# Variants of an Antibody Fv Against HPr

A loop histidine is the signature residue of the phosphocarrier protein HPr, where it carries a phosphoryl group during bacterial sugar uptake. The target here was HPr from Bacillota, and the binder was an antibody Fv modelled against this histidine and the neighbouring helices and strands.

Target sequence: MIKKELKITNDMGLHARPAAIFIQHANKYKSNILISKENSTVNAKSIMGVMALSVGNGDEIVLKADGEDEKEAMDDLMNLLEEGLAKLS

Starting Fv: VH: QVQLQQSGPRLVRPSQTLSLTCAISGDSITSGASVDSWIRQSPSRGLEWLGRTYVRKGGRNYYAVSVKSRITVNPDTSRNQFTLQLNSVTPEDTALYYCARYVQDPDTLPESLYWGQGTLVTVSS VL: QSALTQPASVSGSPGQSITISCTGTSSDVGDGNFVSWYQQHPDKAPKVLLYDVTNRPSGVSSRFSGSKSGNTASLTISGLQAEDQADYHCSSITADLLEVFGGGTKLTVL

All structures and binding changes were computed predictions, not measurements. Binder residues are marked HC (heavy chain) or LC (light chain), and unmarked residues belong to HPr. Numbering runs sequentially along each chain and follows no antibody scheme. Each mutant was built on the running best, initially the starting Fv, and compared with it.

## Mutant 1

The predicted verdict on HC Tyr102Phe with LC Leu97Gly was steady binding, and neither mutation was kept. In CDR-H3, phenylalanine lost the tyrosine's hydrogen bond to the Gly49 backbone, but still lay against Met48 and Gly49 and also reached Ala52. In CDR-L3, glycine gave up the leucine's packing against Ala16, Ile47 and Met51. Either these losses mattered little or the mutations offset each other.

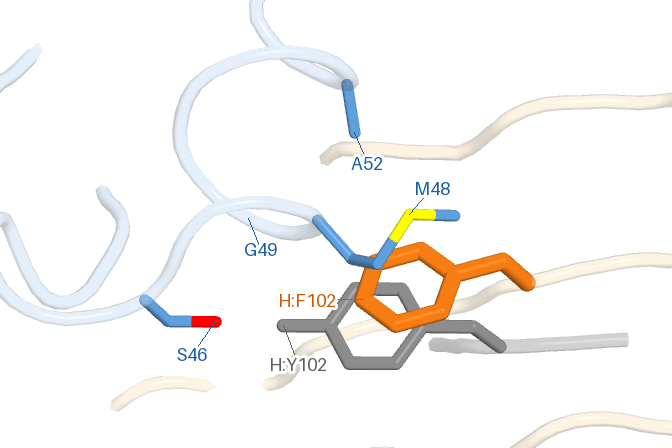
HC Tyr102Phe, with the old side chain in gray, the new in orange, and target Ser46, Met48, Gly49 and Ala52 in blue. The close-ups each come from a single predicted structure, whose polar contacts are dashed; the discussion ignores those that don't recur across predictions.

## Mutant 2

With HC Arg60Lys, the Fv was predicted to bind about as tightly, so the running best stood. The CDR-H2 arginine had rested against Met12 and His15, the signature histidine, whereas lysine only grazed His15. That fuller packing seemed dispensable, at least with the positive charge preserved.

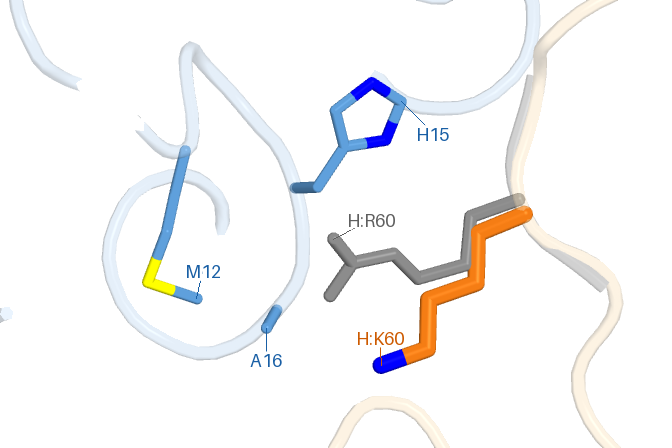
HC Arg60Lys beside target Met12, His15 and Ala16.

## Mutant 3

In silico, HC Tyr54Asn with LC Gly32Thr raised affinity, and this mutant became the running best. The CDR-H2 tyrosine had packed against Met51 and Ala52, and the smaller asparagine hydrogen-bonded to their backbones instead. The same loop gained backbone hydrogen bonds to Lys37 and Ser54, although HC Gln104 lost its bond to Asn43. The new threonine merely brushed Gln24. A closer polar fit of CDR-H2 was a plausible cause, but neither mutation was tested alone.

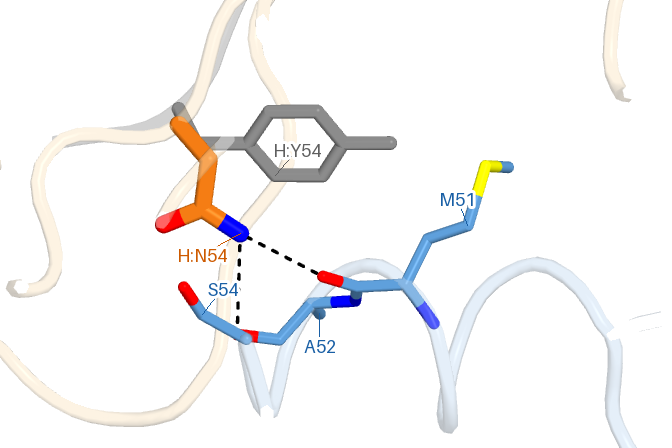
HC Tyr54Asn beside target Met51, Ala52 and Ser54.

## Mutant 4

Taken together, HC Arg56Lys, Lys57Glu, Gly58Lys and Gln104Tyr were a predicted loss for binding and were dropped. HC Arg56 had formed a salt bridge with Glu38 and hydrogen bonds to Ser40 and the backbones of Lys37 and Leu53. Lysine, with fewer hydrogen-bond donors, kept none of them. The backbone bond from HC position 58 to His15 also disappeared. The glutamate's contacts with His15 and Ser54, and the tyrosine's with Thr41 and Val42, apparently did not compensate.

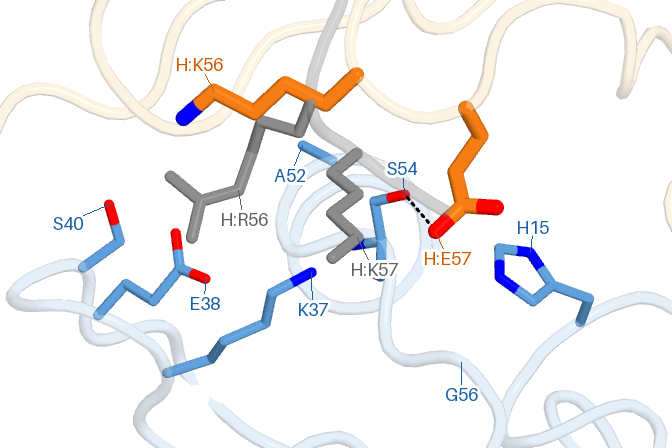
HC Arg56Lys and Lys57Glu near target His15, Lys37, Glu38, Ser40 and Ser54.

## Mutant 5

Under HC Arg52Ser and Arg60Trp, computed affinity went down, and both were discarded. Serine could not reach Met51 as the arginine had, while tryptophan kept His15 but exchanged Met12 for Ser54. Hydrogen bonds from HC Asn54, HC Gly58 and HC Gly59 were lost too, suggesting that the pair had unsettled the surrounding loop.

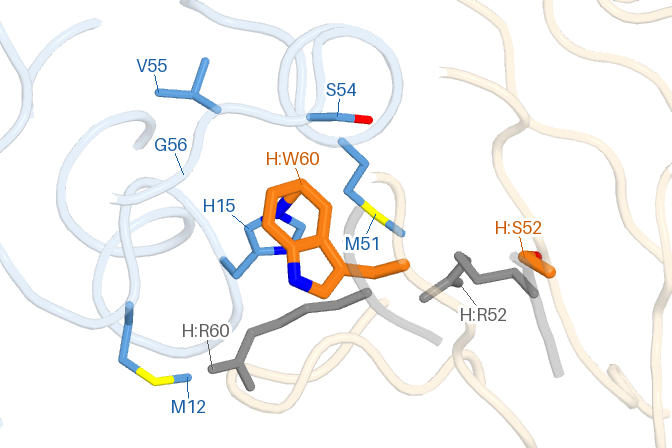
HC Arg60Trp and Arg52Ser near target Met12, His15, Met51 and Ser54.

## Mutant 6

The LC Asp31Ala mutant was predicted to bind better and became the running best. Both residues hydrogen-bonded to Gln24 through their backbone, so that bond needed no carboxylate. Nearby, LC Phe34 shifted from Ile23 to Met48, while HC Glu111 lost its bond to Ser46. Removing a charge may have lowered the cost of shedding water, but the contacts offered no clear explanation.

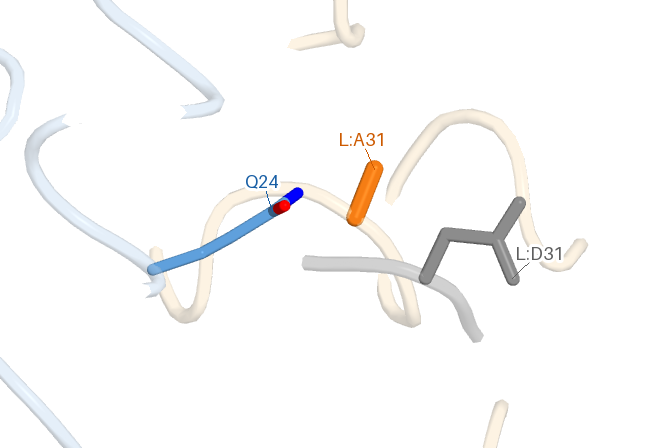
LC Asp31Ala beside target Gln24.

## Mutant 7

For HC Val35Ile, the computed verdict was little change, and valine stayed. Both side chains sat against Met48, Met51 and Ala52. This hydrophobic helical patch seemed to have room for an extra carbon from CDR-H1 without rewarding it.

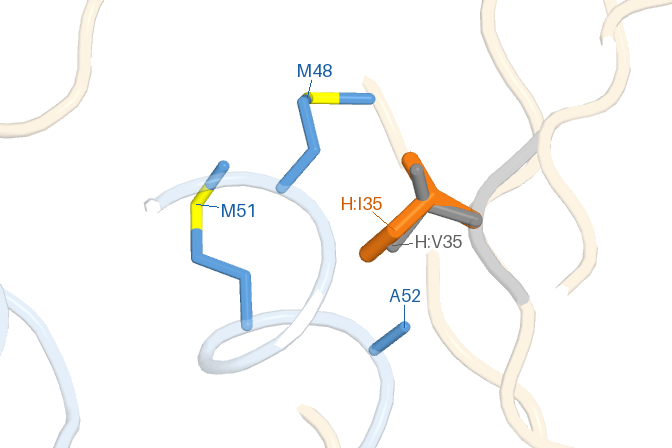
HC Val35Ile beside target Met48, Met51 and Ala52.

## Mutant 8

With HC Lys57Ser, the modelled Fv appeared to bind just as tightly, and lysine was retained. It had only skimmed Lys37 and Ser54, whereas serine bonded to both through its backbone. Elsewhere, HC Val35 lost contact with Met48. Additional hydrogen bonds thus did not guarantee a better prediction.

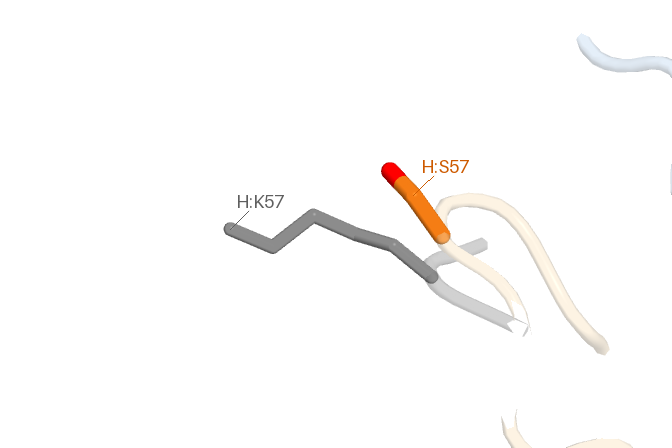
HC Lys57Ser, with no target residue near enough to be drawn.

## Mutant 9

HC Pro106Thr raised affinity in silico and was carried forward. The CDR-H3 proline had leaned on Thr41, in a target strand, and threonine formed a backbone-to-backbone hydrogen bond with that residue. Proline lacks an amide hydrogen and restricts the main chain, so replacing it probably helped the loop meet the strand.

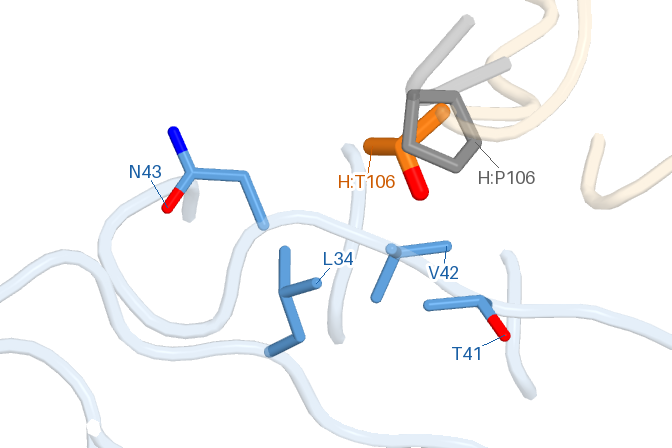
HC Pro106Thr beside target Leu34, Thr41, Val42 and Asn43.

## Mutant 10

The combination of HC Gly32Asn, Arg56Asp and Glu111His with LC Phe34Leu was a large predicted loss and was rejected. Beforehand, HC Gly32 had grazed Ser40, HC Arg56 had bonded to Ser40, HC Glu111 had regained its bond to Ser46, and LC Phe34 had covered Ile47 and Met48. The mutant could not be placed reliably on HPr, so its contacts were unknown. An aspartate near Glu38 might have been repelled, but no single mutation could be blamed.

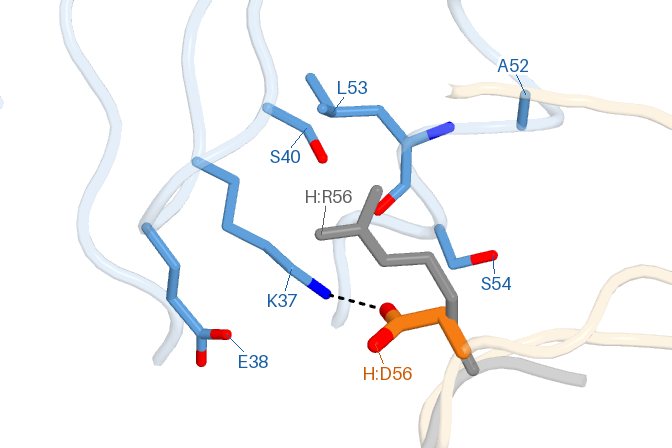
HC Arg56Asp with target Lys37, Glu38, Ser40 and Ser54.

## Mutant 11

Under HC Lys57Tyr, Arg60Leu, Tyr102Ile and Gln104Met, predicted affinity fell sharply, and none was kept. Isoleucine held on to Met48 but lost the tyrosine's contact with Gly49 and its hydrogen bond, which in the running best went to Ser46. Methionine left Val42 and Asn43 for Met48, Gly49 and Ala52. In CDR-H2, both new residues lay against His15. Since the lost contacts clustered in CDR-H3, that loop was the likelier source of the decline.

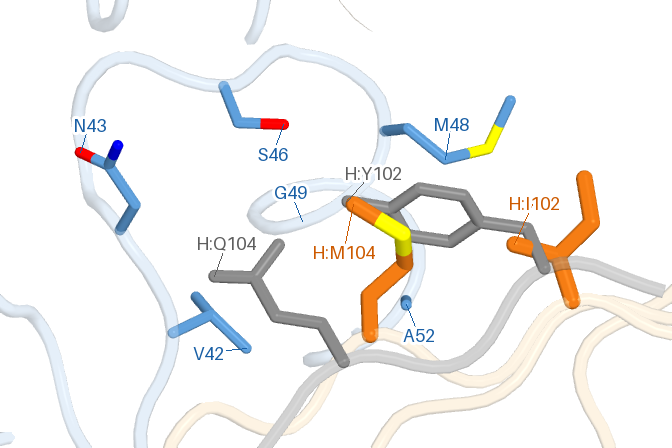
HC Gln104Met and Tyr102Ile near target Val42, Asn43, Ser46, Met48 and Gly49.

## Mutant 12

The HC Asn54Ser mutant was expected to bind about as well, so asparagine remained. Serine traded the bonds to the Met51 and Ala52 backbones for one to target Ser54, and nearby binder residues gained bonds to Lys37 and His15. Either small polar side chain seemed able to support the loop.

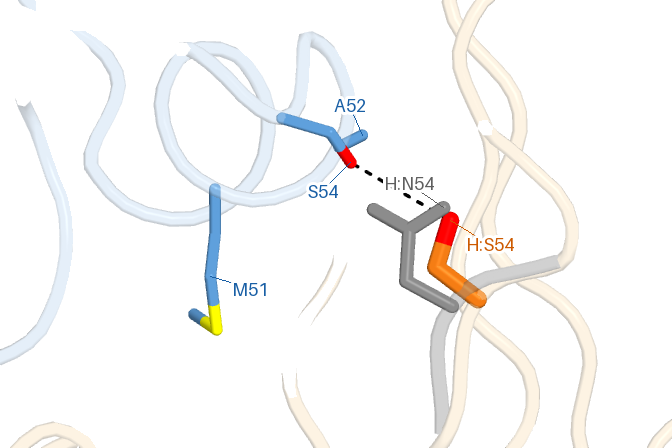
HC Asn54Ser beside target Met51, Ala52 and Ser54.

## Mutant 13

For HC Val35Leu, Arg60Lys and Tyr102Trp with LC Ile93Leu, the predicted verdict was weaker binding, and the running best stood. HC positions 35 and 60 kept their partners. Tryptophan covered Met48, Gly49 and Ala52 but lacked the bond to Ser46, while LC Leu93 kept Ile47 and lost Met48. The larger ring and reshaped aliphatic side chains may together have fitted poorly around Met48.

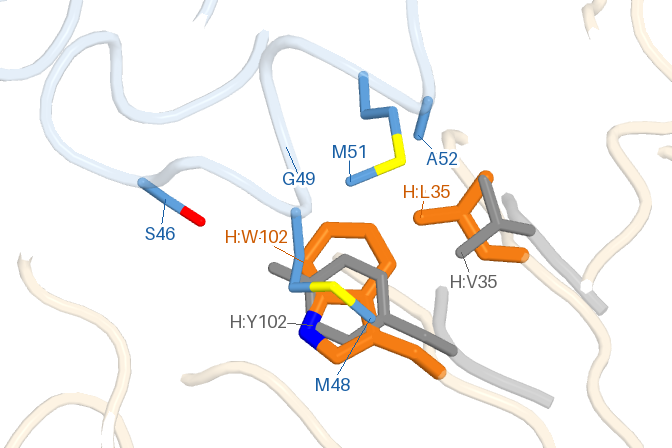
HC Tyr102Trp and Val35Leu near target Ser46, Met48, Gly49, Met51 and Ala52.

## Mutant 14

With HC Arg52Asn, the Fv appeared equally tight in the model, and the mutation was not adopted. Arginine's packing against Met51 dwindled to a glancing contact, while HC Arg56 and HC Gly58 picked up interactions. A long, charged side chain therefore seemed unnecessary here, which cast some suspicion on the tryptophan in mutant 5.

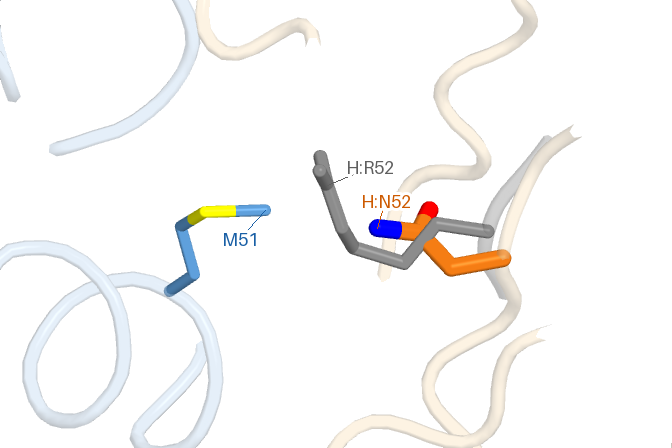
HC Arg52Asn beside target Met51.

## Mutant 15

In silico, HC Val35Leu, Pro110Val and Leu113Phe with LC Ala95Leu raised affinity, and all four entered the running best. LC Leu95 packed against Arg17, where alanine had only brushed Ala16, Arg17 and Ala20. HC Leu35 retained Met48, Met51 and Ala52, although LC Ile93 lost Met48. HC positions 110 and 113 had no lasting target contact before or after, so any effect was presumably indirect. Leucine against the aliphatic stem of Arg17 could have helped, but no mutation was isolated, and HC Val35Leu had also appeared in the poorer mutant 13.

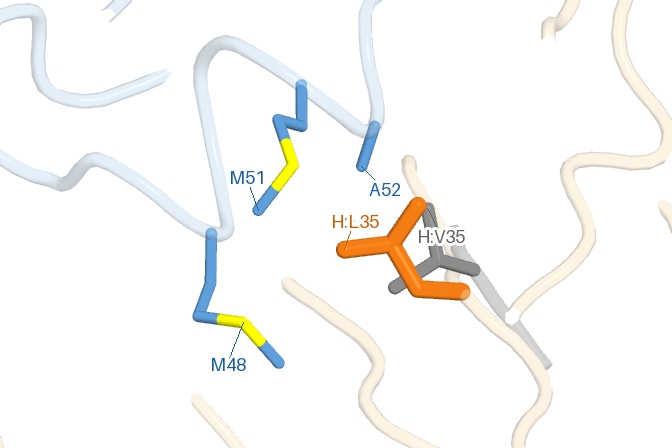
HC Val35Leu beside target Met48, Met51 and Ala52.

## Mutant 16

HC Tyr102Asn amounted to a large loss for predicted binding and was rejected. Tyrosine had covered Met48 and Gly49 and bonded to the Gly49 backbone, whereas asparagine scarcely reached Met48. Glycine leaves an open patch on a helix that a flat ring can fill. Because phenylalanine had been tolerated in mutant 1, the ring probably mattered more than the hydroxyl.

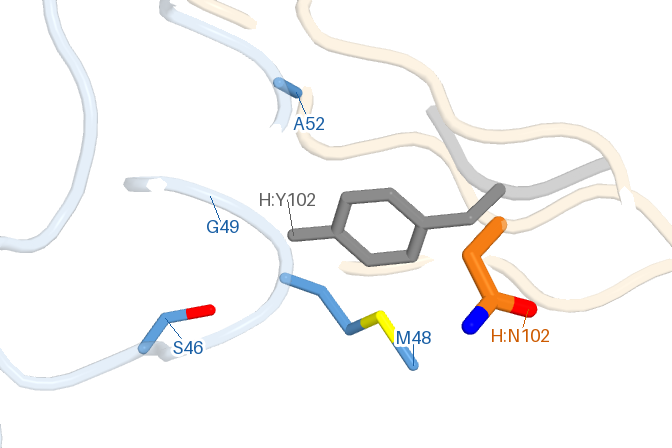
HC Tyr102Asn beside target Ser46, Met48, Gly49 and Ala52.

## Mutant 17

Under LC Phe34Ser, computed affinity held steady, and phenylalanine stayed. Packing against Ile47 and Met48 shrank to a faint touch on Ile47, and LC Asn33 lost its hydrogen bond to Asn27. The contacts did not explain why this ring was so much easier to spare than that of HC Tyr102.

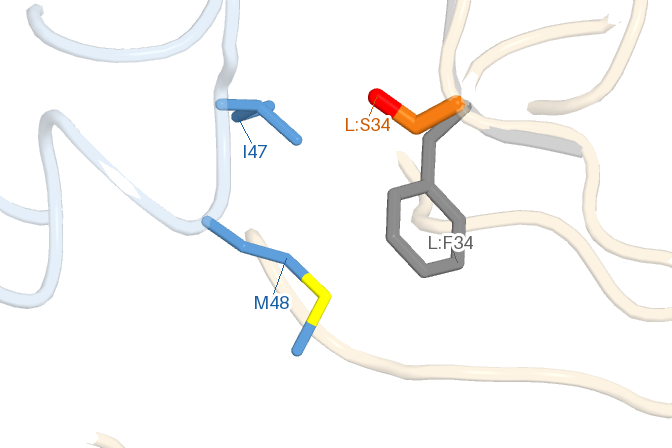
LC Phe34Ser beside target Ile47 and Met48.

## Mutant 18

The HC Gln104Asn mutant was predicted to bind about as well and was not kept. The shorter amide still lay against Val42, but its hydrogen bond moved from the backbone of Asn43 to that of Thr41. The strand apparently offered a partner for either length.

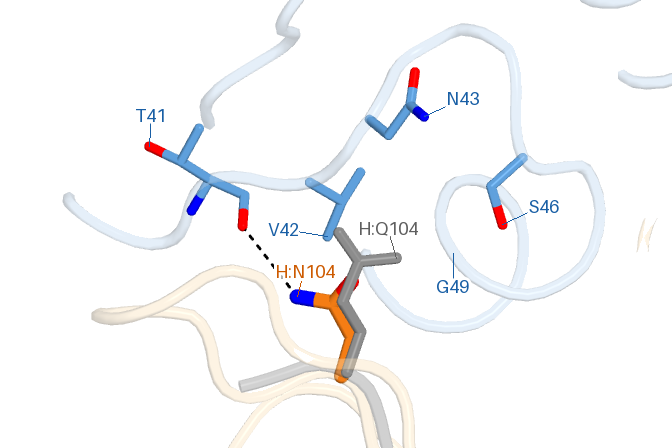
HC Gln104Asn beside target Thr41, Val42 and Asn43.

## The final design and the target's preferences

Mutant 15 was the best overall and was predicted to bind far better than the starting Fv, with a confidently modelled interface. It carried HC Val35Leu, Tyr54Asn, Pro106Thr, Pro110Val and Leu113Phe, together with LC Asp31Ala, Gly32Thr and Ala95Leu.

Final Fv: VH: QVQLQQSGPRLVRPSQTLSLTCAISGDSITSGASLDSWIRQSPSRGLEWLGRTNVRKGGRNYYAVSVKSRITVNPDTSRNQFTLQLNSVTPEDTALYYCARYVQDTDTLVESFYWGQGTLVTVSS VL: QSALTQPASVSGSPGQSITISCTGTSSDVGATNFVSWYQQHPDKAPKVLLYDVTNRPSGVSSRFSGSKSGNTASLTISGLQAEDQADYHCSSITLDLLEVFGGGTKLTVL

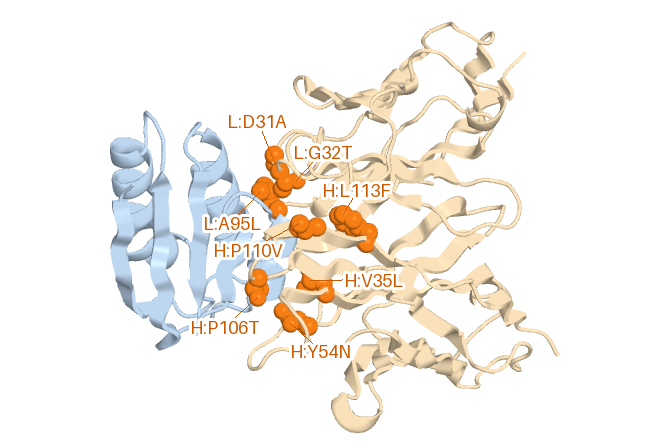
The final complex, with HPr in pale blue, the Fv in pale orange and side chains that differ from the start as orange spheres.

The predictions favored hydrophobic cover for the helix from Ile47 to Ala52. The clearest preference was for a tyrosine or phenylalanine ring at HC position 102, over Met48 and Gly49. An aliphatic residue at HC position 35 lay alongside it, and valine, isoleucine and leucine were all accommodated.

Around that core, the favored designs had a small polar residue at HC position 54, arginine at HC position 56 reaching Ser40, an amide at HC position 104 and threonine in place of proline at HC position 106. Alanine was preferred to aspartate at LC position 31, and in the final model LC Leu95 and LC Asp96 met Arg17 with packing and a salt bridge, respectively.

The predictions argued most directly against a small polar residue at HC position 102. Isoleucine or tryptophan there, replacement of HC Arg56, and hydrophobic residues at HC position 60 also merited caution, although each was tested only alongside other mutations.